# An antibody Fv against a bacterial Cro/CI family transcriptional regulator

The starting design was an Fv that sat against helices and adjoining loops of a bacterial Cro/CI family transcriptional regulator, mainly through its VH domain. Every structure and binding outcome described here was predicted by computation, not measured.

Target sequence: MPIAVKLGVMMAERNVKSKDLAAYIGITEANLSLLKQGKVKGVRFETLEKICEFLDCEPGDILRIDRRGSSEQTD

Starting design: VH: EVQLVESGGGLVKPGGSLKLSCAASGFTFRYAKLSWVRQTPEKRLEWVATIHLISGRTYYPDSVKGRFTISRDNAKNSLYLQMSSLRSEDTAMYYCARLDFDPEKKRNISYWGQGTSVTVSS VL: EIVLTQSPALMAASPGEKVTITCSVSLSVSSNLFFWYQQKSETSPKPWIYGASILASGVPVRFSGSGSGTSYSLTISSMEAEDAATYYCQQAYFHPWTFGGGTKLEIK

Computed backbone of the complex, before any changes:
């Protein structure tokens, strides 16, 4: 199941530093880095809520189904 | 020192327009949510416009939506509220306010100005 | 819109009395975006308690705040004359942000 984590893209678009977001949600920068890379098996609703609160976005802006990686097609 | 100074209030007839200004000093705008809050003669407090600096999005309650527009000028460290189609129920003291996250203290902090008075009366 | 209901709307306390003001929220909100303000006559509201429980700079330690979800309170352990004011609760979790109707606290 390819869940694409778009957190890093959102942070770049909003000019948000990892240190500041990590402080807001109450996790380490190392754990935030793992989340940005998609190297996690899940995310707590509480954590996702605080991310969206700080970034002013919806959960679907952070987590997408990556359908490109599951199919290849040429037109 | 954080300071927020409102201006532009006054007496205006129903249906009229008015633009409020808020000069900010003592901080930089980064992750702030900037807003206007009004207090009616009955002492009720109401948020009437918010702009989130991170997203640039604006938010309004139904009572003012379509009539009020919040905006900012970062070069002048200024926040504005354009009010149109004014009604008697818009009579209030209007405050400029800021909600900011301090990453060192890990807390949200609120700042308020002194207010500017708007009276809508025939 | 999220409704904040303060109780009582008006109360008086003698010096030294314990005072408790409550704020009930119609839907659960995050405590880190819940605030209390103090307003004295002819002045702007002043931030008093951040994040439901953290005192703003200069607020006397006799004040405390507590609560989460839908139920919050502000407590004065020992009333002093300077504490006579109107107190407002506020949530900044759901848009539009909303205030309680206020509690006017008088000194006897």
């Amino acid at each position: 199941m390819p869940i694409a984590v778009k957190l890093g893209v959102m942070m770049a678009e909003r000019n948000v530093k990892s240190k500041d977001l990590a402080a807001y949600i109450g996790i380490t920068e190392a754990n935030l880095s793992l989340l940005k890379q998609g190297k996690v098996k899940g995310v707590r609703f509480e954590t996702l809520e605080k991310i969206c609160e700080f970034l002013d976005c919806e959960p679907g802006d952070i987590l997408r189904i990556d359908r490109r990686g599951s199919s290849e097609q040429t037109d | 020192e954080v300071q927020l100074v409102e201006s532009g209030g006054g007496l205006v007839k129903p249906g009229g327009s008015l633009k409020l200004s808020c000069a900010a000093s003592g901080f930089t705008f980064r992750y702030a949510k900037l807003s206007w809050v009004r207090q009616t003669p009955e002492k009720r407090l109401e948020w009437v416009a918010t702009i989130h600096l991170i997203s640039g999005r604006t938010y309004y309650p139904d009572s003012v939506k379509g009539r009020f527009t919040i905006s900012r000028d970062n070069a002048k460290n200024s926040l504005y509220l354009q009010m149109s189609s004014l009604r008697s129920e818009d009579t209030a003291m209007y405050y400029c306010a800021r909600l900011d996250f301090d990453p060192e203290k890990k807390r949200n902090i609120s700042y308020w100005g002194q207010g500017t008075s708007v009276t809508v009366s025939s | 819109e999220i409704v904040l209901t303060q109780s009582p709307a008006l109360m008086a306390a003698s010096p030294g009395e314990k005072v408790t003001i409550t704020c009930s929220v119609s839907l659960s909100v995050s405590s880190n975006l819940f605030f209390w303000y103090q307003q004295k006559s002819e002045t702007s509201p002043k931030p008093w308690i951040y994040g439901a429980s953290i005192l703003a700079s200069g607020v006397p330690v006799r004040f405390s705040g507590s609560g989460s979800g839908t139920s919050y309170s502000l407590t004065i352990s020992s009333m002093e004359a300077e504490d006579a004011a109107t107190y407002y609760c506020q949530q900044a979790y759901f848009h539009p942000w909303t205030f309680g109707g206020g509690t006017k606290l008088e000194i006897k």

Residues are numbered sequentially along each chain. In CDR-H1, VH Y31 lay against target V16, D20 and F54. CDR-H2 surrounded target D56 and reached R14. In CDR-H3, VH F101 rested on target A23, Y24 and F54, while VL Y93 hydrogen-bonded to target E49.

1. The first mutant combined VH H52→S, VH S55→T and VL L33→K. Both VH residues had hydrogen-bonded to target D56, while VL L33 only grazed target Y24 and E53. Its predicted binding fell far below that of the starting design. No reliable pose emerged. Disturbing two partners of D56 may have been costly, but the replacements could not be judged separately.

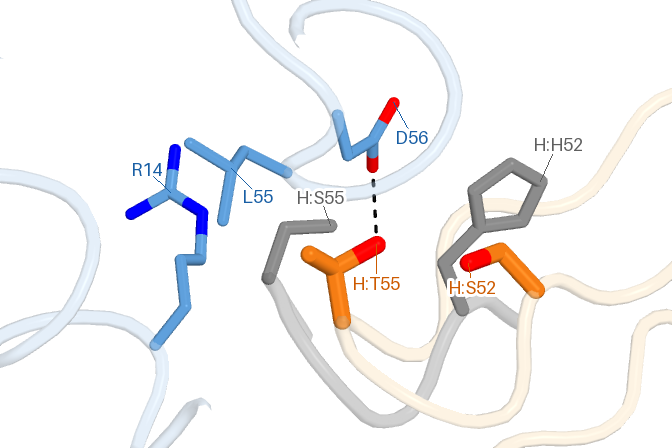
VH S55→T and H52→S near target R14, L55 and D56, with old side chains in gray, new ones in orange and target residues in blue. In every panel, a dashed line is a polar contact in that particular model; the text counts only contacts that most of the models share.

2. VH I109→E changed a CDR-H3 residue that had no steady contact with the target. Modelled binding was weaker than that of the best design so far, still the starting one. The mutant could not be placed with confidence, and the contacts did not explain the loss.

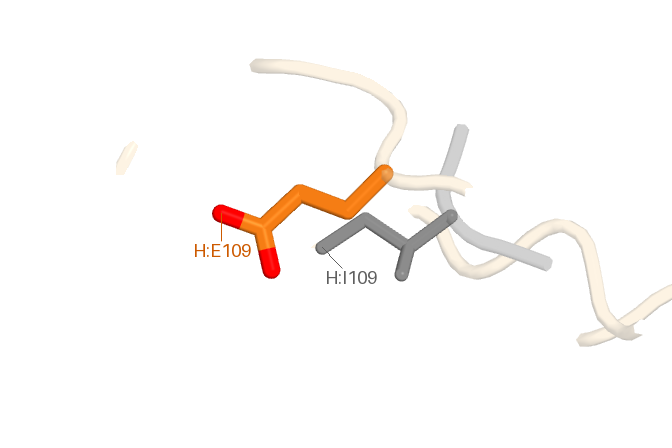
VH I109→E, with no target residue close enough to be drawn.

3. VH Y31→W replaced a tyrosine that packed against target V16, D20 and F54 and hydrogen-bonded to D20 and the K17 backbone. The computed outcome was strongly negative for binding, and the pose became uncertain. Tryptophan is bulkier and lacks the hydroxyl, so it probably could not reproduce this mix of packing and polar contacts.

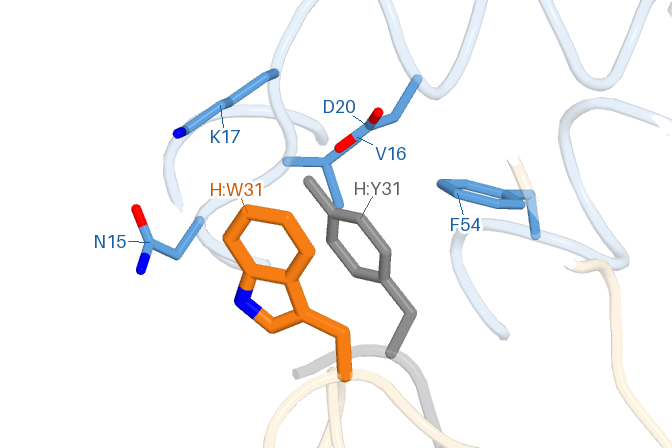
VH Y31→W beside target V16, K17, D20 and F54.

4. This mutant carried VH R30→W, I54→L and S55→T. VH R30 had sat near the like-charged target K17, VH I54 against target R14, F54 and L55, and VH S55 against target R14 and D56. Set against the best design so far, its predicted binding was far inferior. It had no dependable pose. It shared S55→T with mutant 1, which cast suspicion on that replacement without isolating it.

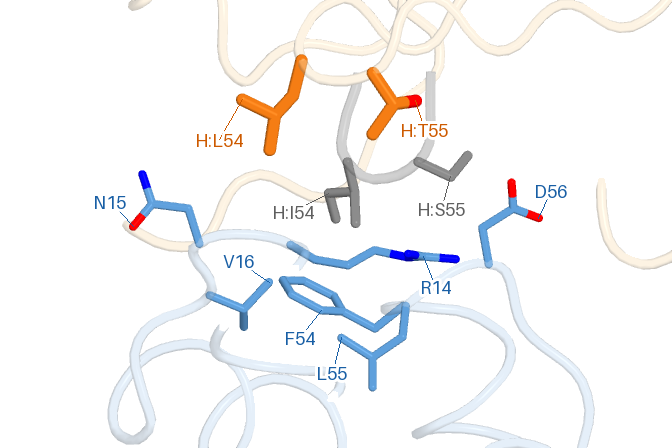
VH S55→T and I54→L, laid onto the earlier pose, near target R14, F54, L55 and D56.

5. VH I54→Q, R57→N and K106→P were made together. VH I54 had supplied nonpolar packing, VH R57 had bonded to the target D56 backbone close to R14, and VH K106 had no steady contact. The combination lowered predicted affinity and left the binding mode unresolved. Lost packing, a shorter reach toward D56 or a stiffened CDR-H3 could each have contributed.

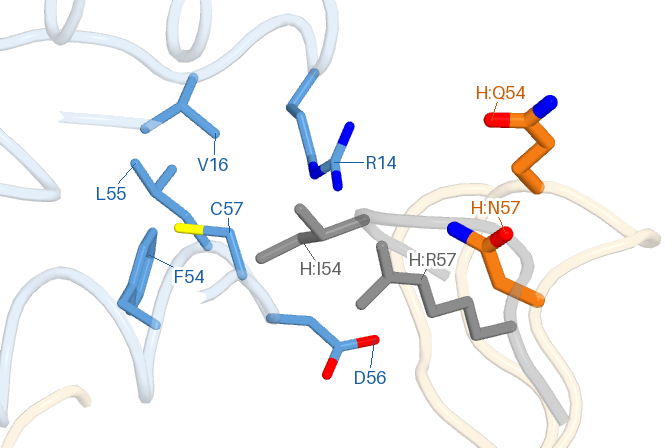
VH I54→Q and R57→N, laid onto the earlier pose, near target R14, F54, L55 and D56.

6. VH R57→P removed the arginine that bonded to the target D56 backbone and lay near the positive target R14. With this replacement, the Fv was expected to bind far more loosely, and no trustworthy pose was found. Proline cannot donate a hydrogen bond and may have distorted CDR-H2, apparently outweighing any relief of charge repulsion.

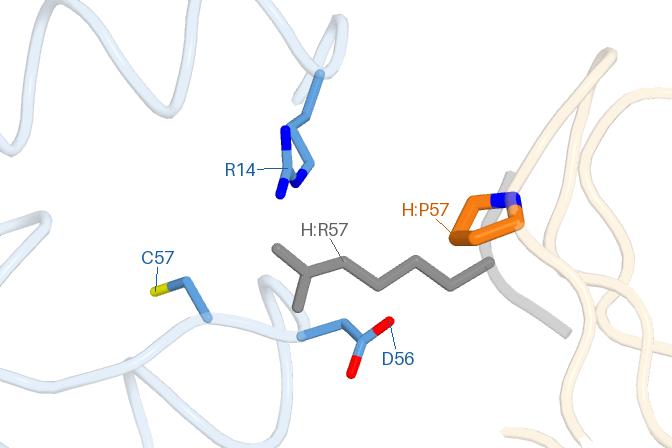
VH R57→P, laid onto the earlier pose, near target R14, D56 and C57.

7. VH Y31→R, I54→V and R57→K altered the residues facing target D20, R14 and D56, respectively. In the prediction, this mutant underperformed the best design so far by a wide margin. Its placement was uncertain. Losing the tyrosine was a plausible cause, given mutant 3, although the shorter valine or the lysine might also have mattered.

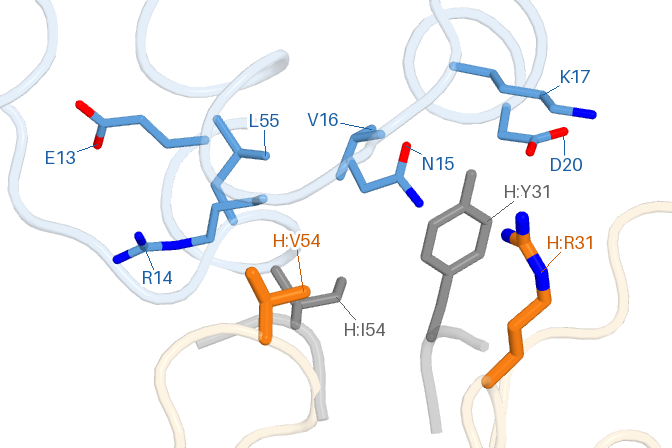
VH Y31→R and I54→V, laid onto the earlier pose, near target R14, V16, K17 and D20.

8. VH H52→T, I54→L and S55→T all lay in CDR-H2, where the original residues gripped target D56 and packed against R14, F54 and L55. Modelled binding was much weaker than that of the best design so far, with no convincing pose. All three mutants containing S55→T had fared very poorly. Threonine's extra methyl may crowd the site, though it was never tested alone.

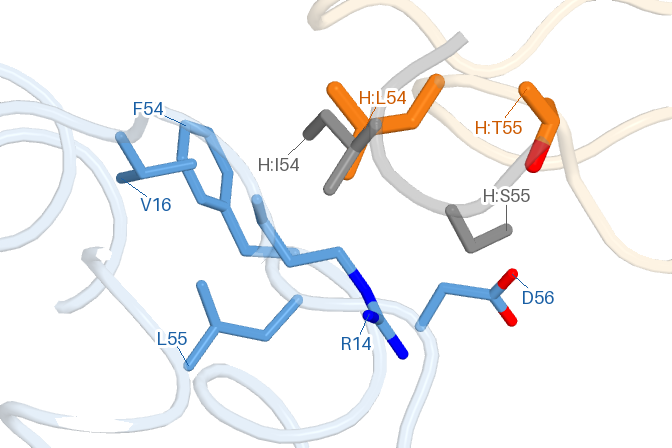
VH I54→L and S55→T near target R14, F54, L55 and D56.

9. VH Y59→F removed a hydroxyl that had hydrogen-bonded to target D56. The computed outcome was positive for binding, and this became the best design so far. VH F59 made no steady contact, but VH R57 gained a salt bridge with D56. Removing the hydroxyl may have freed the carboxylate for a charged partner.

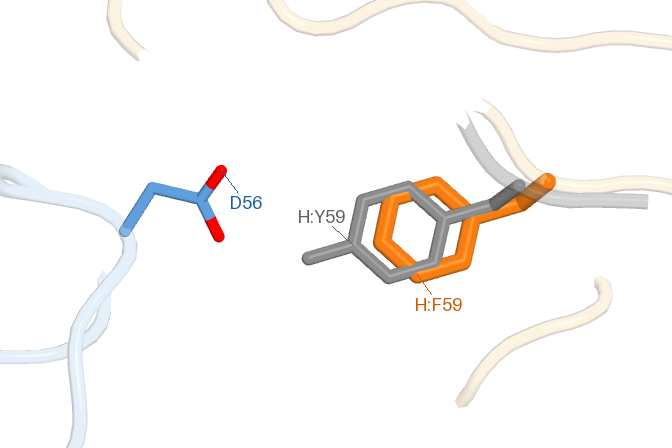
VH Y59→F beside target D56.

10. VH F29→N, VH I54→L and VL N32→S were added to that design. VH F29 had no steady contact, VH I54 now lay against target R14 and V16, and VL N32 hydrogen-bonded to target Y24. Predicted binding was superior, so all three were carried forward. The leucine kept the same packing, and neither VH N29 nor VL S32 touched the target steadily. VH Y31 lost its contacts with target V16 and K17, and VH R30 no longer sat near K17. Salt bridges appeared from VH K33 to target E53 and from VH E104 to target K19. These may explain the gain, which could not be assigned to one replacement.

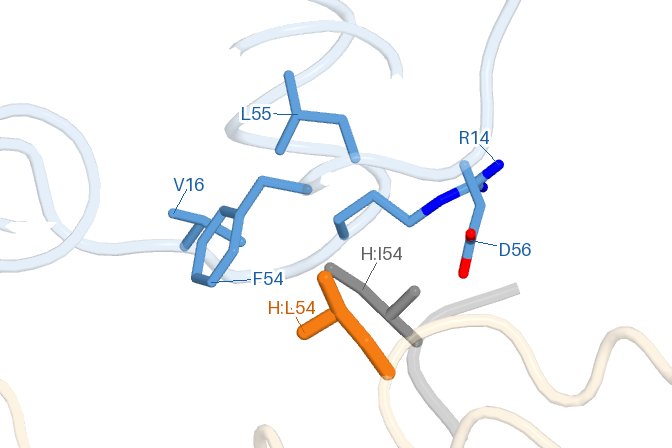
VH I54→L near target R14, V16, F54, L55 and D56.

11. VH L54→I restored the original residue where leucine had packed against target R14 and V16. This left predicted affinity about unchanged, and leucine stayed. Isoleucine touched the same residues, and VH Y31 regained contact with V16. The isomers seemed interchangeable, suggesting that the previous gain came from one or both of the other replacements.

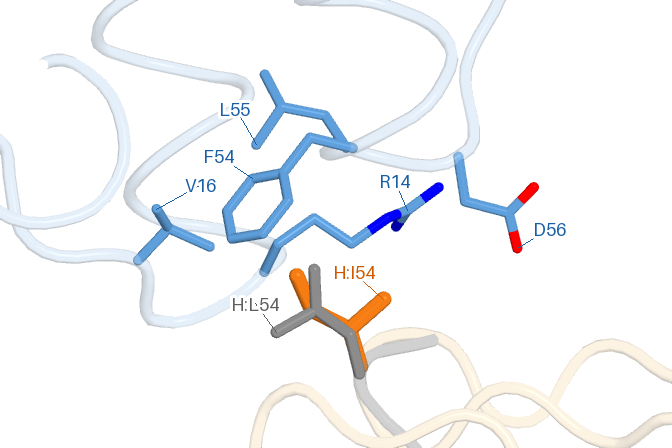
VH L54→I near target R14, V16, F54, L55 and D56.

12. VH L54→F put an aromatic ring in place of the leucine lying against target R14 and V16. The Fv was then expected to bind more loosely. Phenylalanine kept both contacts and also reached target L55, so an added contact was no guarantee of a better fit. The rigid ring probably suited this spot less well than a branched aliphatic chain.

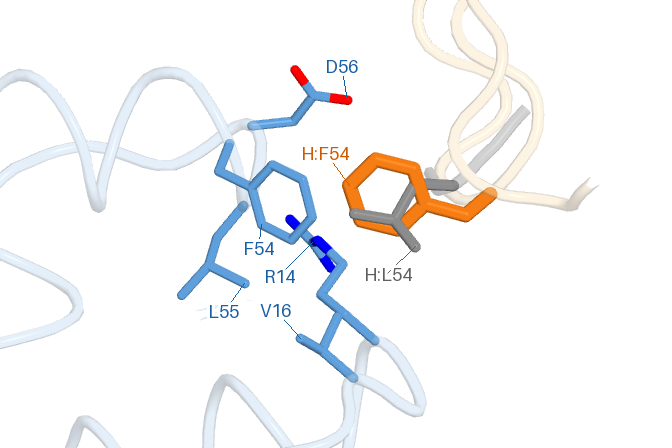
VH L54→F near target R14, V16, F54, L55 and D56.

13. VH H52→S shortened a residue that both packed against and hydrogen-bonded to target D56. Predicted binding paralleled that of the best design so far, and histidine was retained. Serine kept the hydrogen bond but not the packing, while VH K33 gained a bond to the target E53 backbone. The ring thus seemed dispensable in this background, hinting that the other replacements lay behind the result for mutant 1.

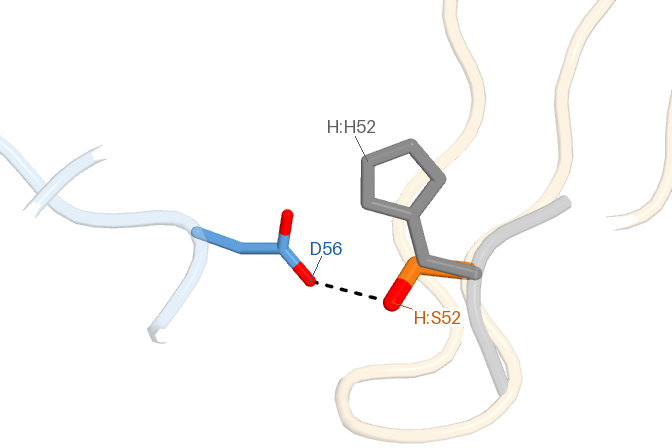
VH H52→S beside target D56.

14. VH F59→R replaced a phenylalanine that only brushed target D56. Modelled binding was stronger, making this the best design so far. The arginine formed a salt bridge with D56. VH H52 traded its hydrogen bond to D56 for bonds to the backbone of target E53 and F54, and VH L54 shifted from target R14 to F54. A positive charge probably suited this aspartate better than either aromatic residue had.

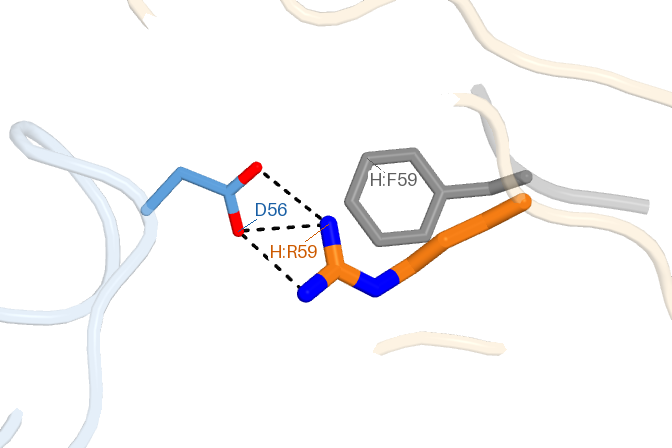
VH F59→R beside target D56.

15. VL F94→W enlarged a CDR-L3 ring that rested against target E49. Computed binding was about level with that of the best design so far, so the replacement was not kept. Tryptophan also packed against E49. VH R30 gained contacts with target R14 and N15, while VL Y93 lost its packing on E49. The larger ring apparently offered no net advantage.

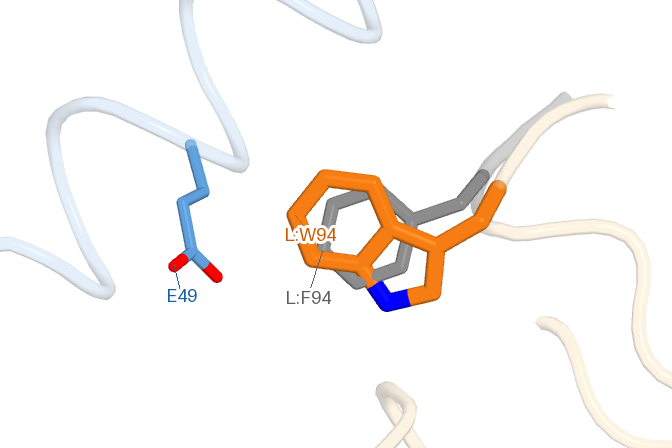
VL F94→W beside target E49.

16. VH F101→R replaced the ring lying on target A23, Y24 and F54. Predicted binding was far inferior to that of the best design so far. The pose shifted, and the arginine barely reached Y24. Contacts from VH H52 to target E53, VH S55 to target R14 and VH P103 to target D20 were lost. A charged side chain was probably a poor match for this nonpolar patch.

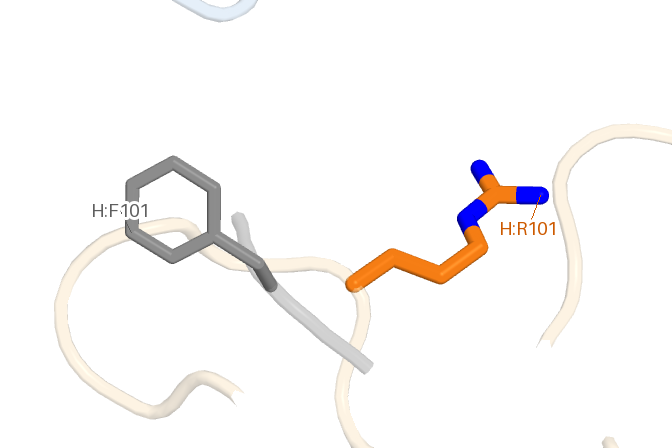
VH F101→R, with the old binder laid onto the new pose and no target residue close enough to be drawn.

17. VH F101→Q put a neutral polar residue in place of the same ring on target A23, Y24 and F54. This sharply lowered predicted affinity. Glutamine only skimmed Y24, the pose moved, and the same neighboring contacts disappeared. Charge alone therefore seemed not to be the problem, and the ring probably anchored the Fv.

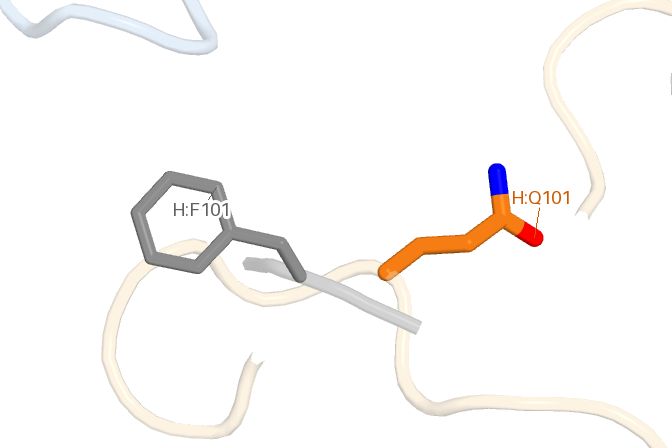
VH F101→Q, with the old binder laid onto the new pose and no target residue close enough to be drawn.

The best design overall was mutant 14, which differed from the start by VH F29→N, I54→L and Y59→R and by VL N32→S. It had a confidently modelled interface and was predicted to bind far better than the starting design.

Final design: VH: EVQLVESGGGLVKPGGSLKLSCAASGFTNRYAKLSWVRQTPEKRLEWVATIHLLSGRTRYPDSVKGRFTISRDNAKNSLYLQMSSLRSEDTAMYYCARLDFDPEKKRNISYWGQGTSVTVSS VL: EIVLTQSPALMAASPGEKVTITCSVSLSVSSSLFFWYQQKSETSPKPWIYGASILASGVPVRFSGSGSGTSYSLTISSMEAEDAATYYCQQAYFHPWTFGGGTKLEIK

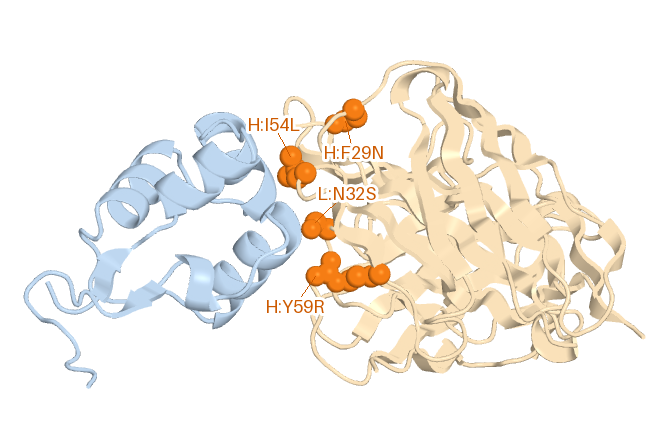
The whole final complex, with the target in pale blue, the binder in pale orange and side chains that differ from the start as orange spheres.

Against this target, the predictions favored phenylalanine at VH 101 to cover target A23, Y24 and F54, tyrosine at VH 31 to meet target D20 and F54, and leucine or isoleucine at VH 54 beside target V16. Around target D56, they favored arginines at VH 57 and 59, serine at VH 55, and histidine or serine at VH 52. The best model also paired VH K33 with target E53 and VH E104 with target K19, and placed VL Y93 and F94 against target E49. The predictions argued against arginine or glutamine at VH 101, larger rings at VH 31 or 54, proline at VH 57 and glutamate at VH 109. Threonine at VH 55 also looked unfavorable, though only on the evidence of combined replacements.